The binder, a nanobody, covered a largely helical surface on a STAS domain-containing protein from unclassified Acidobacteriota. One helix offered a strip of hydrophobic side chains with acidic residues toward both ends. Beside it, a short stretch of helix and loop presented a lysine among threonines and nonpolar residues.

Target sequence: MTNIGIKERRVEGVTILDADGQGRICLRFGASTVPLPKAVQSLLEEGQNHILLNLAGVTYIDADGLLELVSTWITLNENGGQIKVVHLTPKLRELMANTKVLTLFEVYENESQAVDSFGNCTFATAQ

Starting binder sequence: EVQLVESGGGTVQPGGSLRLSCEVSGTDWDILIMGWDRQAPGKQRELVATISSNGRIKYADSVKGRFAISRDKDKNTVYLEMNNLKPEDTAVYYCDVHTFSRDRLLLWHSWGQGTQVTVSS

A model of the two together, with the target as the first chain:
Amino acid sequence: MTNIGIKERRVEGVTILDADGQGRICLRFGASTVPLPKAVQSLLEEGQNHILLNLAGVTYIDADGLLELVSTWITLNENGGQIKVVHLTPKLRELMANTKVLTLFEVYENESQAVDSFGNCTFATAQ
Amino acid sequence: EVQLVESGGGTVQPGGSLRLSCEVSGTDWDILIMGWDRQAPGKQRELVATISSNGRIKYADSVKGRFAISRDKDKNTVYLEMNNLKPEDTAVYYCDVHTFSRDRLLLWHSWGQGTQVTVSS
Repeated sequence: MTNIGIKERRVEGVTILDADGQGRICLRFGASTVPLPKAVQSLLEEGQNHILLNLAGVTYIDADGLLELVSTWITLNENGGQIKVVHLTPKLRELMANTKVLTLFEVYENESQAVDSFGNCTFATAQ
Repeated sequence: EVQLVESGGGTVQPGGSLRLSCEVSGTDWDILIMGWDRQAPGKQRELVATISSNGRIKYADSVKGRFAISRDKDKNTVYLEMNNLKPEDTAVYYCDVHTFSRDRLLLWHSWGQGTQVTVSS
């Protein structure tokens, strides 16, 4: 499979993006291919600013896909939103660590914990 | 062209402290991740600490509780405060930076020449 498919659902004010697939590049909504940064921009315009990316079904992402994740993080961060990750596979964690991209993301081991994290206090950074 | 100016290395006794700094200039791309790697003689380069543009921090397990990374956003400068230094901390320390262009969809990695830290009894 050369693309990663995404299914959207909502839980307690959090938009969960369930990613499934292997390979390069475009994250896809339904039958259409929409780059993840563009999809997230549309979600922001609809008022959805708490995004949880579920990567349980993804063991590999290519360089373009990784850069789209970075661009997505920047888009949300600049527009008052947040993106967090749940179920990061060991292989994908290694890739993100080796490229230092892992530093950008809060990663959770289960969905309930991740969803609850959006309702808690904002962590003060760079103290 | 991205330029990194490192300072603060030197020789200290075990238990001592040093503060490294690295100023980044020469780019109008987003400075997304700043950090420090180190390489001891005969060993592979390893991550020490990173800090993202919104302040999220990661440390290697071997330095947690002893080292603190911070940045000054106004000066594009990253610091590594190293306390309770041990002989195994002896290494060349490299400042690095990841810059990003959304227009080009590129993540660029730059690093300095390194600064020597020696912890000797």

At the start, the binder's L32, F100, R102 and L105 lay along the target helix from L67 to E78. CDR2 reached target W73 and the stretch from K100 to E106, while binder D37 and D96 each formed a salt bridge with target K100. All structures and binding effects described here, however plausible, were computed rather than measured. Each variant was built on the best design so far, called the parent, and compared with it.

## Variant 1: G55L/K58R/F100L

G55L/K58R/F100L, with two edits in CDR2 and one in CDR3, was expected to reduce affinity and was dropped. In the parent, G55 had no consistent partner, K58 lay against target L102 and T103, and F100 covered target V70, S71 and I74. The variant could not be placed reliably on the target. Leucine may have covered the helix less fully than phenylalanine, but the three effects could not be separated.

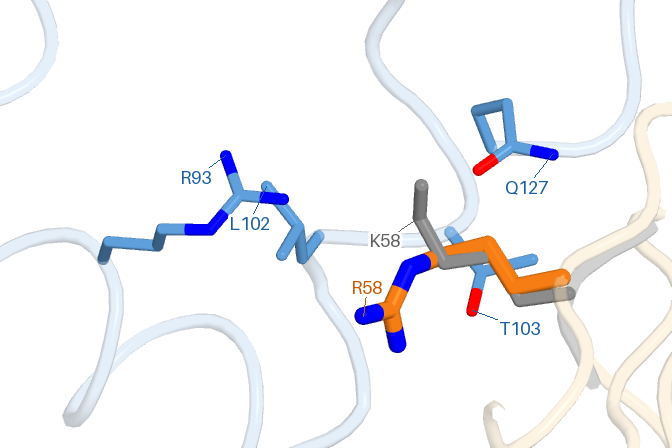
K58R near target R93, L102, T103 and Q127, with the old side chain gray, the new one orange and target residues blue. In every panel, a dashed line is a polar contact in that particular model; the text counts only contacts that most of the models share.

## Variant 2: L106Y

The CDR3 edit L106Y left predicted binding about the same, and leucine stayed. Both side chains only grazed target L67, so the larger ring apparently found no extra surface to bury. Binder N54 gained packing against target N77, without an evident benefit.

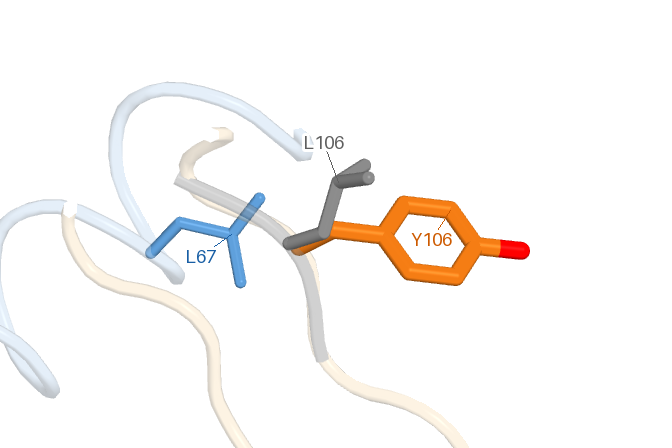
L106Y beside target L67.

## Variant 3: D96E

With D96E in CDR3, predicted binding was far weaker, and the edit was discarded. The aspartate had paired with target K100, whereas the glutamate variant had no dependable binding geometry. Glutamate keeps the charge and adds just one methylene group, which suggests that the placement of the carboxylate, or the room around it, mattered as well as its charge.

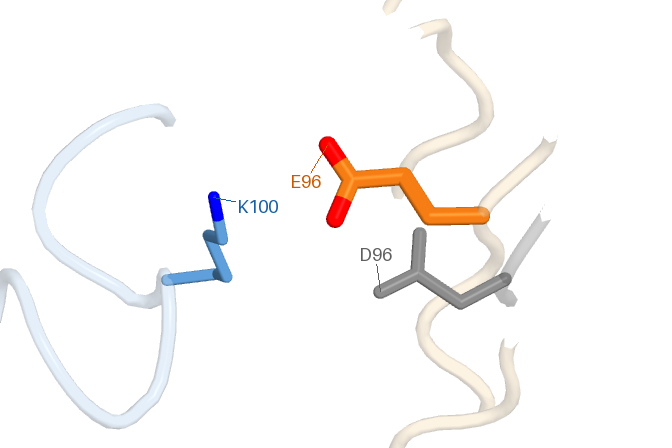
D96E beside target K100.

## Variant 4: S52A

S52A in CDR2 was expected to enhance affinity, and this variant became the parent. Serine and alanine alike made only glancing contact with target T103 and L104, so the contacts did not explain the gain. One possibility is that removing the hydroxyl spared the cost of partly burying a polar group without a good hydrogen-bond partner.

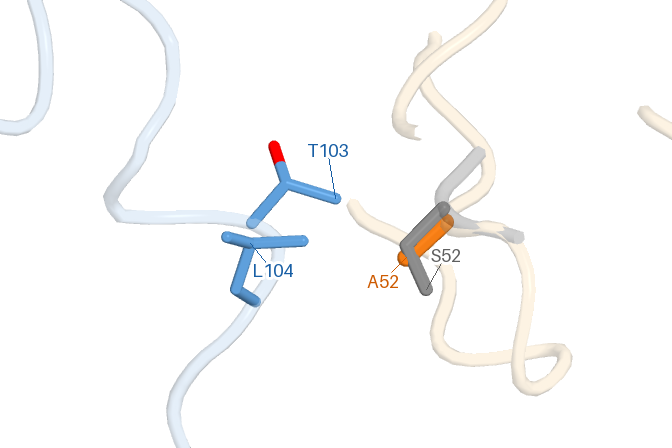
S52A near target T103 and L104.

## Variant 5: I33F

The CDR1 variant I33F was expected to be a weaker binder and was set aside. Isoleucine had rested against target K100, T103 and L104, and phenylalanine kept only K100 and L104. Target K100 also lost its salt bridge with binder D37 and its packing with binder L47, and binder T50 lost its hydrogen bond to target T103. A new hydrogen bond from binder N54 to the backbone of target L104 apparently did too little to repay that disturbance.

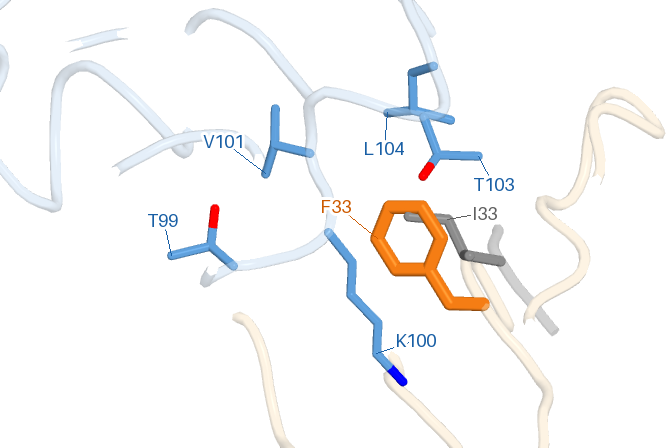
I33F among target T99, K100, V101, T103 and L104.

## Variant 6: R56S/D96Y/L105R

R56S/D96Y/L105R, spanning CDR2 and CDR3, made the nanobody far less likely to bind, by the model, and was not kept. In the parent, R56 lay against target F105 and E106, D96 paired with target K100, and L105 touched target L67. No trustworthy complex emerged for the variant. Given the result of D96E, losing the aspartate was a reasonable suspect, although shortening R56 or putting a charge beside a target leucine could also have contributed.

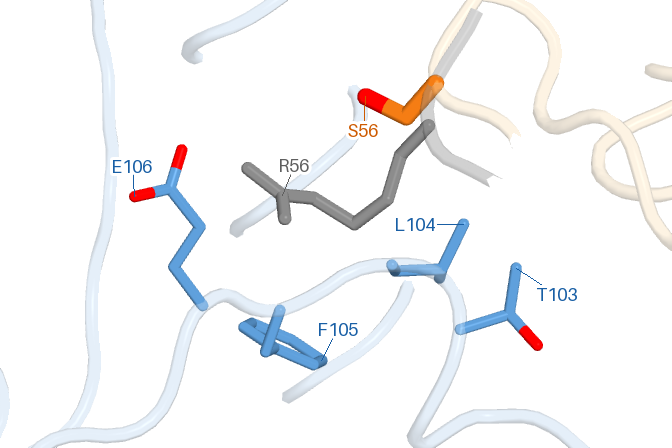
R56S near target T103, L104, F105 and E106.

## Variant 7: I33R/R56F/F100N

I33R/R56F/F100N, one edit in each CDR, was expected to reduce affinity sharply, so the parent stood. The new contacts were too uncertain to read. The edits put a charge where I33 had met target K100, T103 and L104, removed the arginine beside target E106, and replaced the ring over target V70 and I74 with a small amide. Repulsion from the lysine and lost hydrophobic burial were both plausible causes, but neither was isolated.

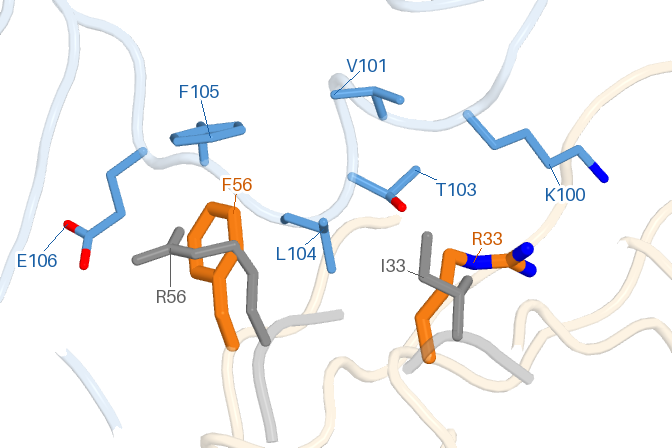
R56F and I33R with the target stretch from K100 to E106.

## Variant 8: H98V

H98V in CDR3 was expected to leave affinity essentially unchanged and was not adopted. Histidine had hydrogen-bonded to the backbone of target T99 and leaned on target K100; valine retained only the latter contact. Meanwhile, binder L107 met target V70 and binder H109 met target K100. Either the hydrogen bond was worth little, as is common when water can replace one, or the new packing offset its loss.

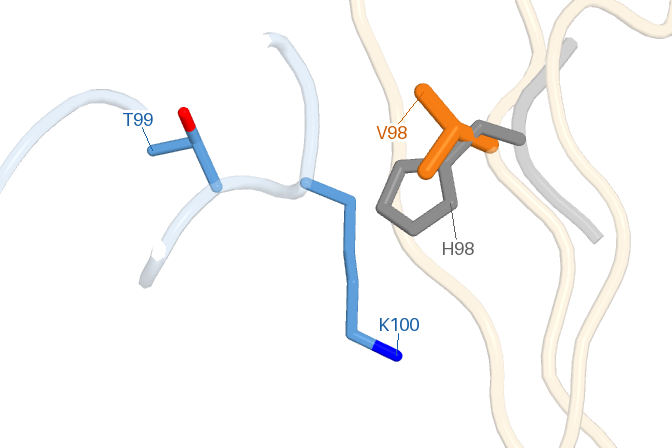
H98V beside target T99 and K100.

## Variant 9: A52W/R56Y/H109Q

Predicted binding was much weaker for A52W/R56Y/H109Q, in CDR2 and CDR3, and the parent was retained. A52 had skimmed target T103 and L104, R56 had rested on target F105 and E106, and H109 had just reached target K100. The model found no convincing placement for the variant. Tryptophan may have been too bulky for a site that suited alanine, though the loss of R56 was another candidate.

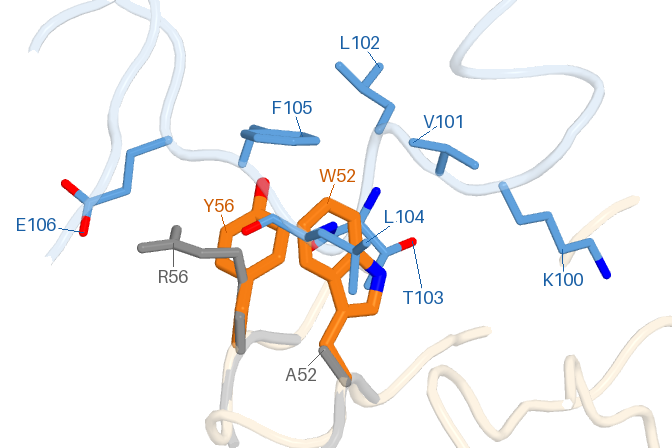
R56Y and A52W, laid onto the parent's pose, with the target stretch from K100 to E106.

## Variant 10: L32F/R56K/H98S

The variant L32F/R56K/H98S, which altered all three CDRs, was expected to be a far weaker binder and was discarded. The parent used L32 against target I74, R56 against target F105 and E106, and H98 against target T99 and K100. How the variant sat was unclear. Since position 98 had tolerated valine, suspicion fell more on the bulkier ring at 32 or the lysine at 56, which keeps arginine's charge but lacks its flat, hydrogen-bonding guanidinium group.

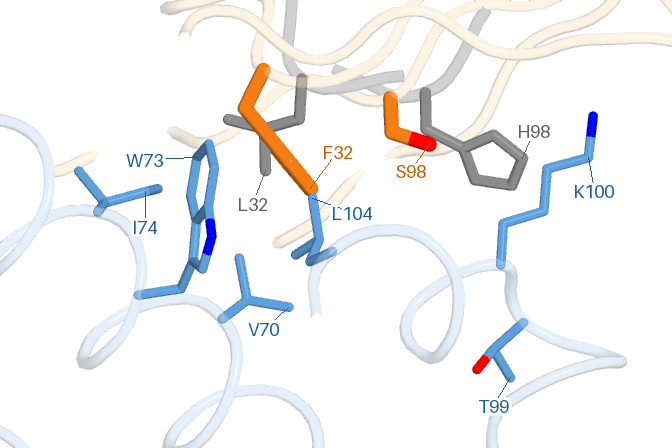
L32F and H98S with target V70, W73, I74, T99, K100 and L104.

## Variant 11: S53I/I57K/K58I

The CDR2 edits S53I/I57K/K58I gave stronger predicted binding, and all three were carried forward. Serine at 53 had hardly reached target W73, whereas isoleucine packed against it. Position 57 had no consistent contact before or after, and I58 took over the lysine's contacts with target L102 and T103. Added hydrophobic contact with the tryptophan was the most visible explanation, but no edit was tested alone, so the credit belonged to the set.

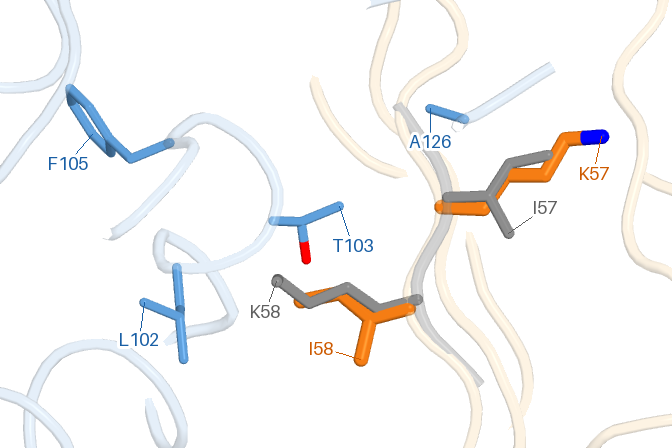
K58I and I57K near target L102, T103, F105 and A126.

## Variant 12: H98N

With H98N in CDR3, the nanobody was about as likely to bind, by the model, and histidine stayed. Asparagine only brushed target T99 and K100, giving up histidine's packing and backbone hydrogen bond, and binder L105 lost contact with target L67. That these losses cost so little suggested that position 98 carried little of the interface.

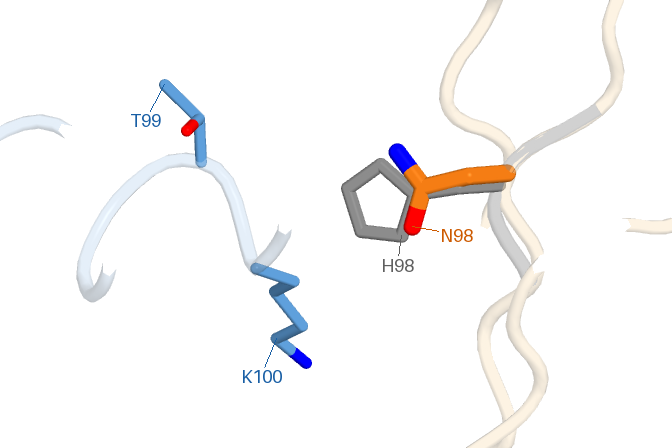
H98N beside target T99 and K100.

## Variant 13: I33W

I33W in CDR1 was expected to enhance affinity and entered the parent. Isoleucine had packed against target K100, T103 and L104. Tryptophan packed against target K100, V101 and L104, and formed hydrogen bonds to the K100 backbone and to T103. Elsewhere, binder D30 and L32 gained contact with target I74 and V70, respectively, and binder N54 hydrogen-bonded to the backbone of target T103.

As with I33F, the binder lost the D37 salt bridge, the L47 packing and the T50 hydrogen bond. Tryptophan, however, has a ring NH that phenylalanine lacks. Both rings seemed to pay a similar price for their bulk, and only tryptophan appeared to recover more than it spent.

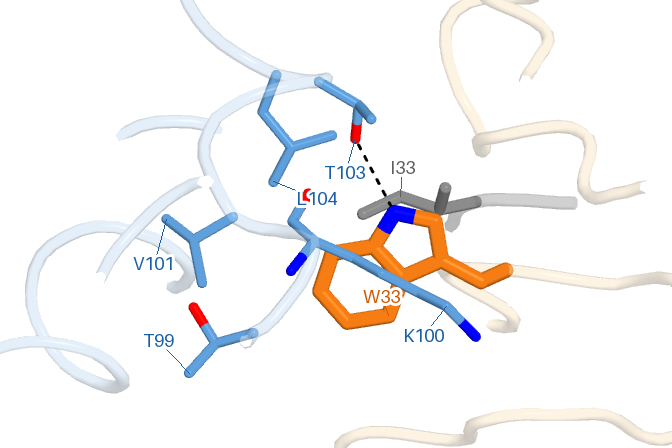
I33W among target T99, K100, V101, T103 and L104.

## Variant 14: F100Y

The CDR3 edit F100Y made predicted binding far weaker and was rejected. Phenylalanine had covered target L67, V70, S71 and I74, and tyrosine kept all but S71. Binder D30, L32 and R102 also lost their packing against target I74, V70 and S71, respectively. The added hydroxyl probably fitted poorly on this mostly nonpolar patch and unsettled the neighbouring residues.

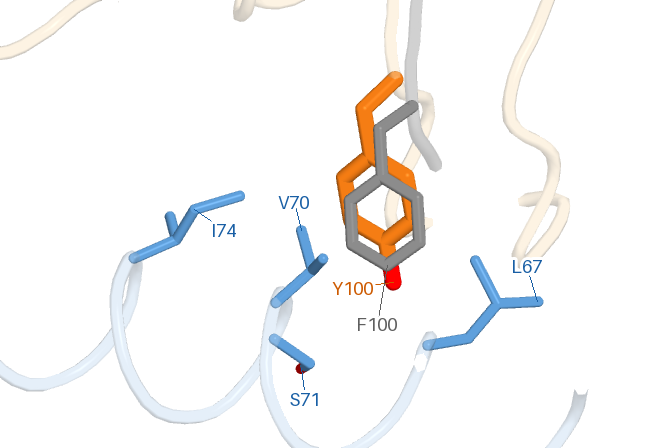
F100Y against target L67, V70, S71 and I74.

## Variant 15: R102Y

R102Y in CDR3 was expected to reduce affinity, so arginine was retained. It had lain along target S71 and I74, hydrogen-bonded to target T75 and formed a salt bridge with target E78. Tyrosine kept the S71 and T75 contacts and added a hydrogen bond to target Q41, but lost I74 and E78. Binder D30 and L32 again lost target I74 and V70. The new hydrogen bond apparently could not replace the charge pair and the packing.

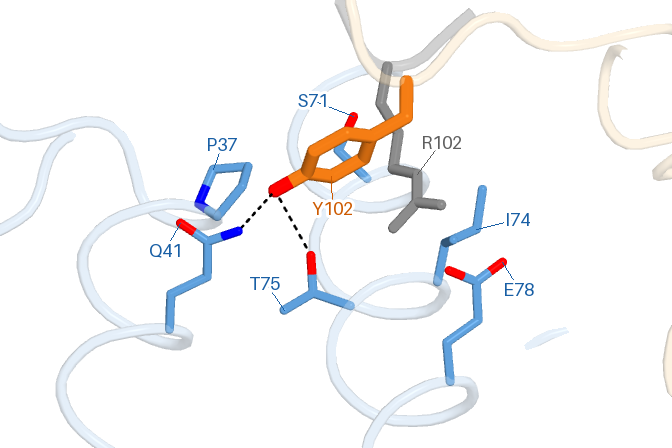
R102Y with target P37, Q41, S71, I74, T75 and E78.

## Variant 16: H98F

H98F in CDR3 made no appreciable difference to predicted binding and was not kept. In this parent, histidine only skimmed target K100, while phenylalanine packed against it. Together with the valine and asparagine results, this pointed to a position with little preference for size or polarity.

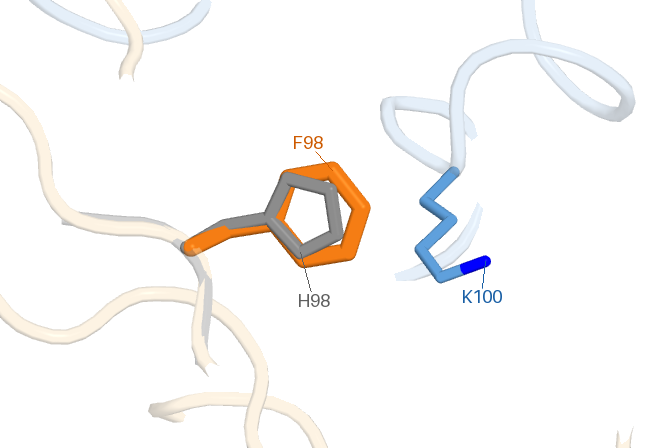
H98F beside target K100.

## Variant 17: L106S

The CDR3 variant L106S was expected to bind about as well as the parent, which stayed in place. Serine, like leucine and the earlier tyrosine, made only marginal contact with target L67. Similar outcomes from such different side chains suggested a position at the rim of the interface.

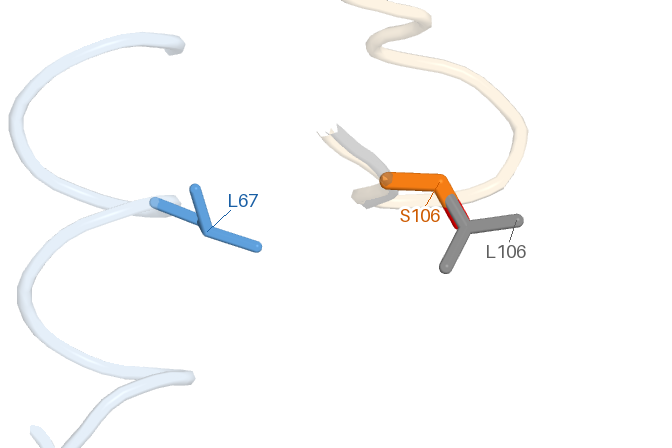
L106S beside target L67.

## The final design and what the target favored

The best design overall was variant 13, which carried I33W/S52A/S53I/I57K/K58I. Its predicted binding was far stronger than that of the starting design, and its interface was modelled with moderate confidence.

Final binder sequence: EVQLVESGGGTVQPGGSLRLSCEVSGTDWDILWMGWDRQAPGKQRELVATIAINGRKIYADSVKGRFAISRDKDKNTVYLEMNNLKPEDTAVYYCDVHTFSRDRLLLWHSWGQGTQVTVSS

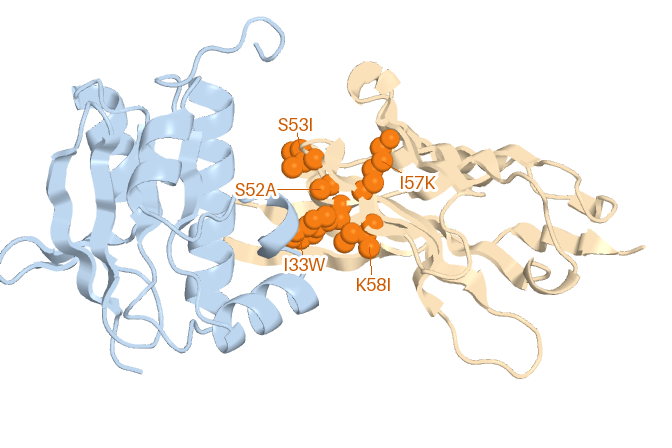
The whole final complex, with the target pale blue, the binder pale orange and side chains that differ from the start as orange spheres.

Along the target helix, the predictions favored a nonpolar ring at binder position 100, over target L67, V70 and I74, and an arginine at 102 that reached target E78. Binder leucines at 32, 105 and 107 completed that cover. Against target K100 to L104, they favored tryptophan at binder position 33, combining broad packing with hydrogen bonds. In CDR2, they favored a small nonpolar residue at 52 and, as a set with K57, isoleucines at 53 and 58.

The predictions argued against tyrosine at binder positions 100 and 102, phenylalanine at 33, and even a conservative replacement of D96, although its salt bridge was not among the final design's main contacts. Binder R56, which hydrogen-bonded to the backbone of target T103 and F105, seemed prudent to keep: every variant lacking it fared far worse, though always with other edits present. Binder positions 98 and 106 accepted varied side chains but offered no predicted gain.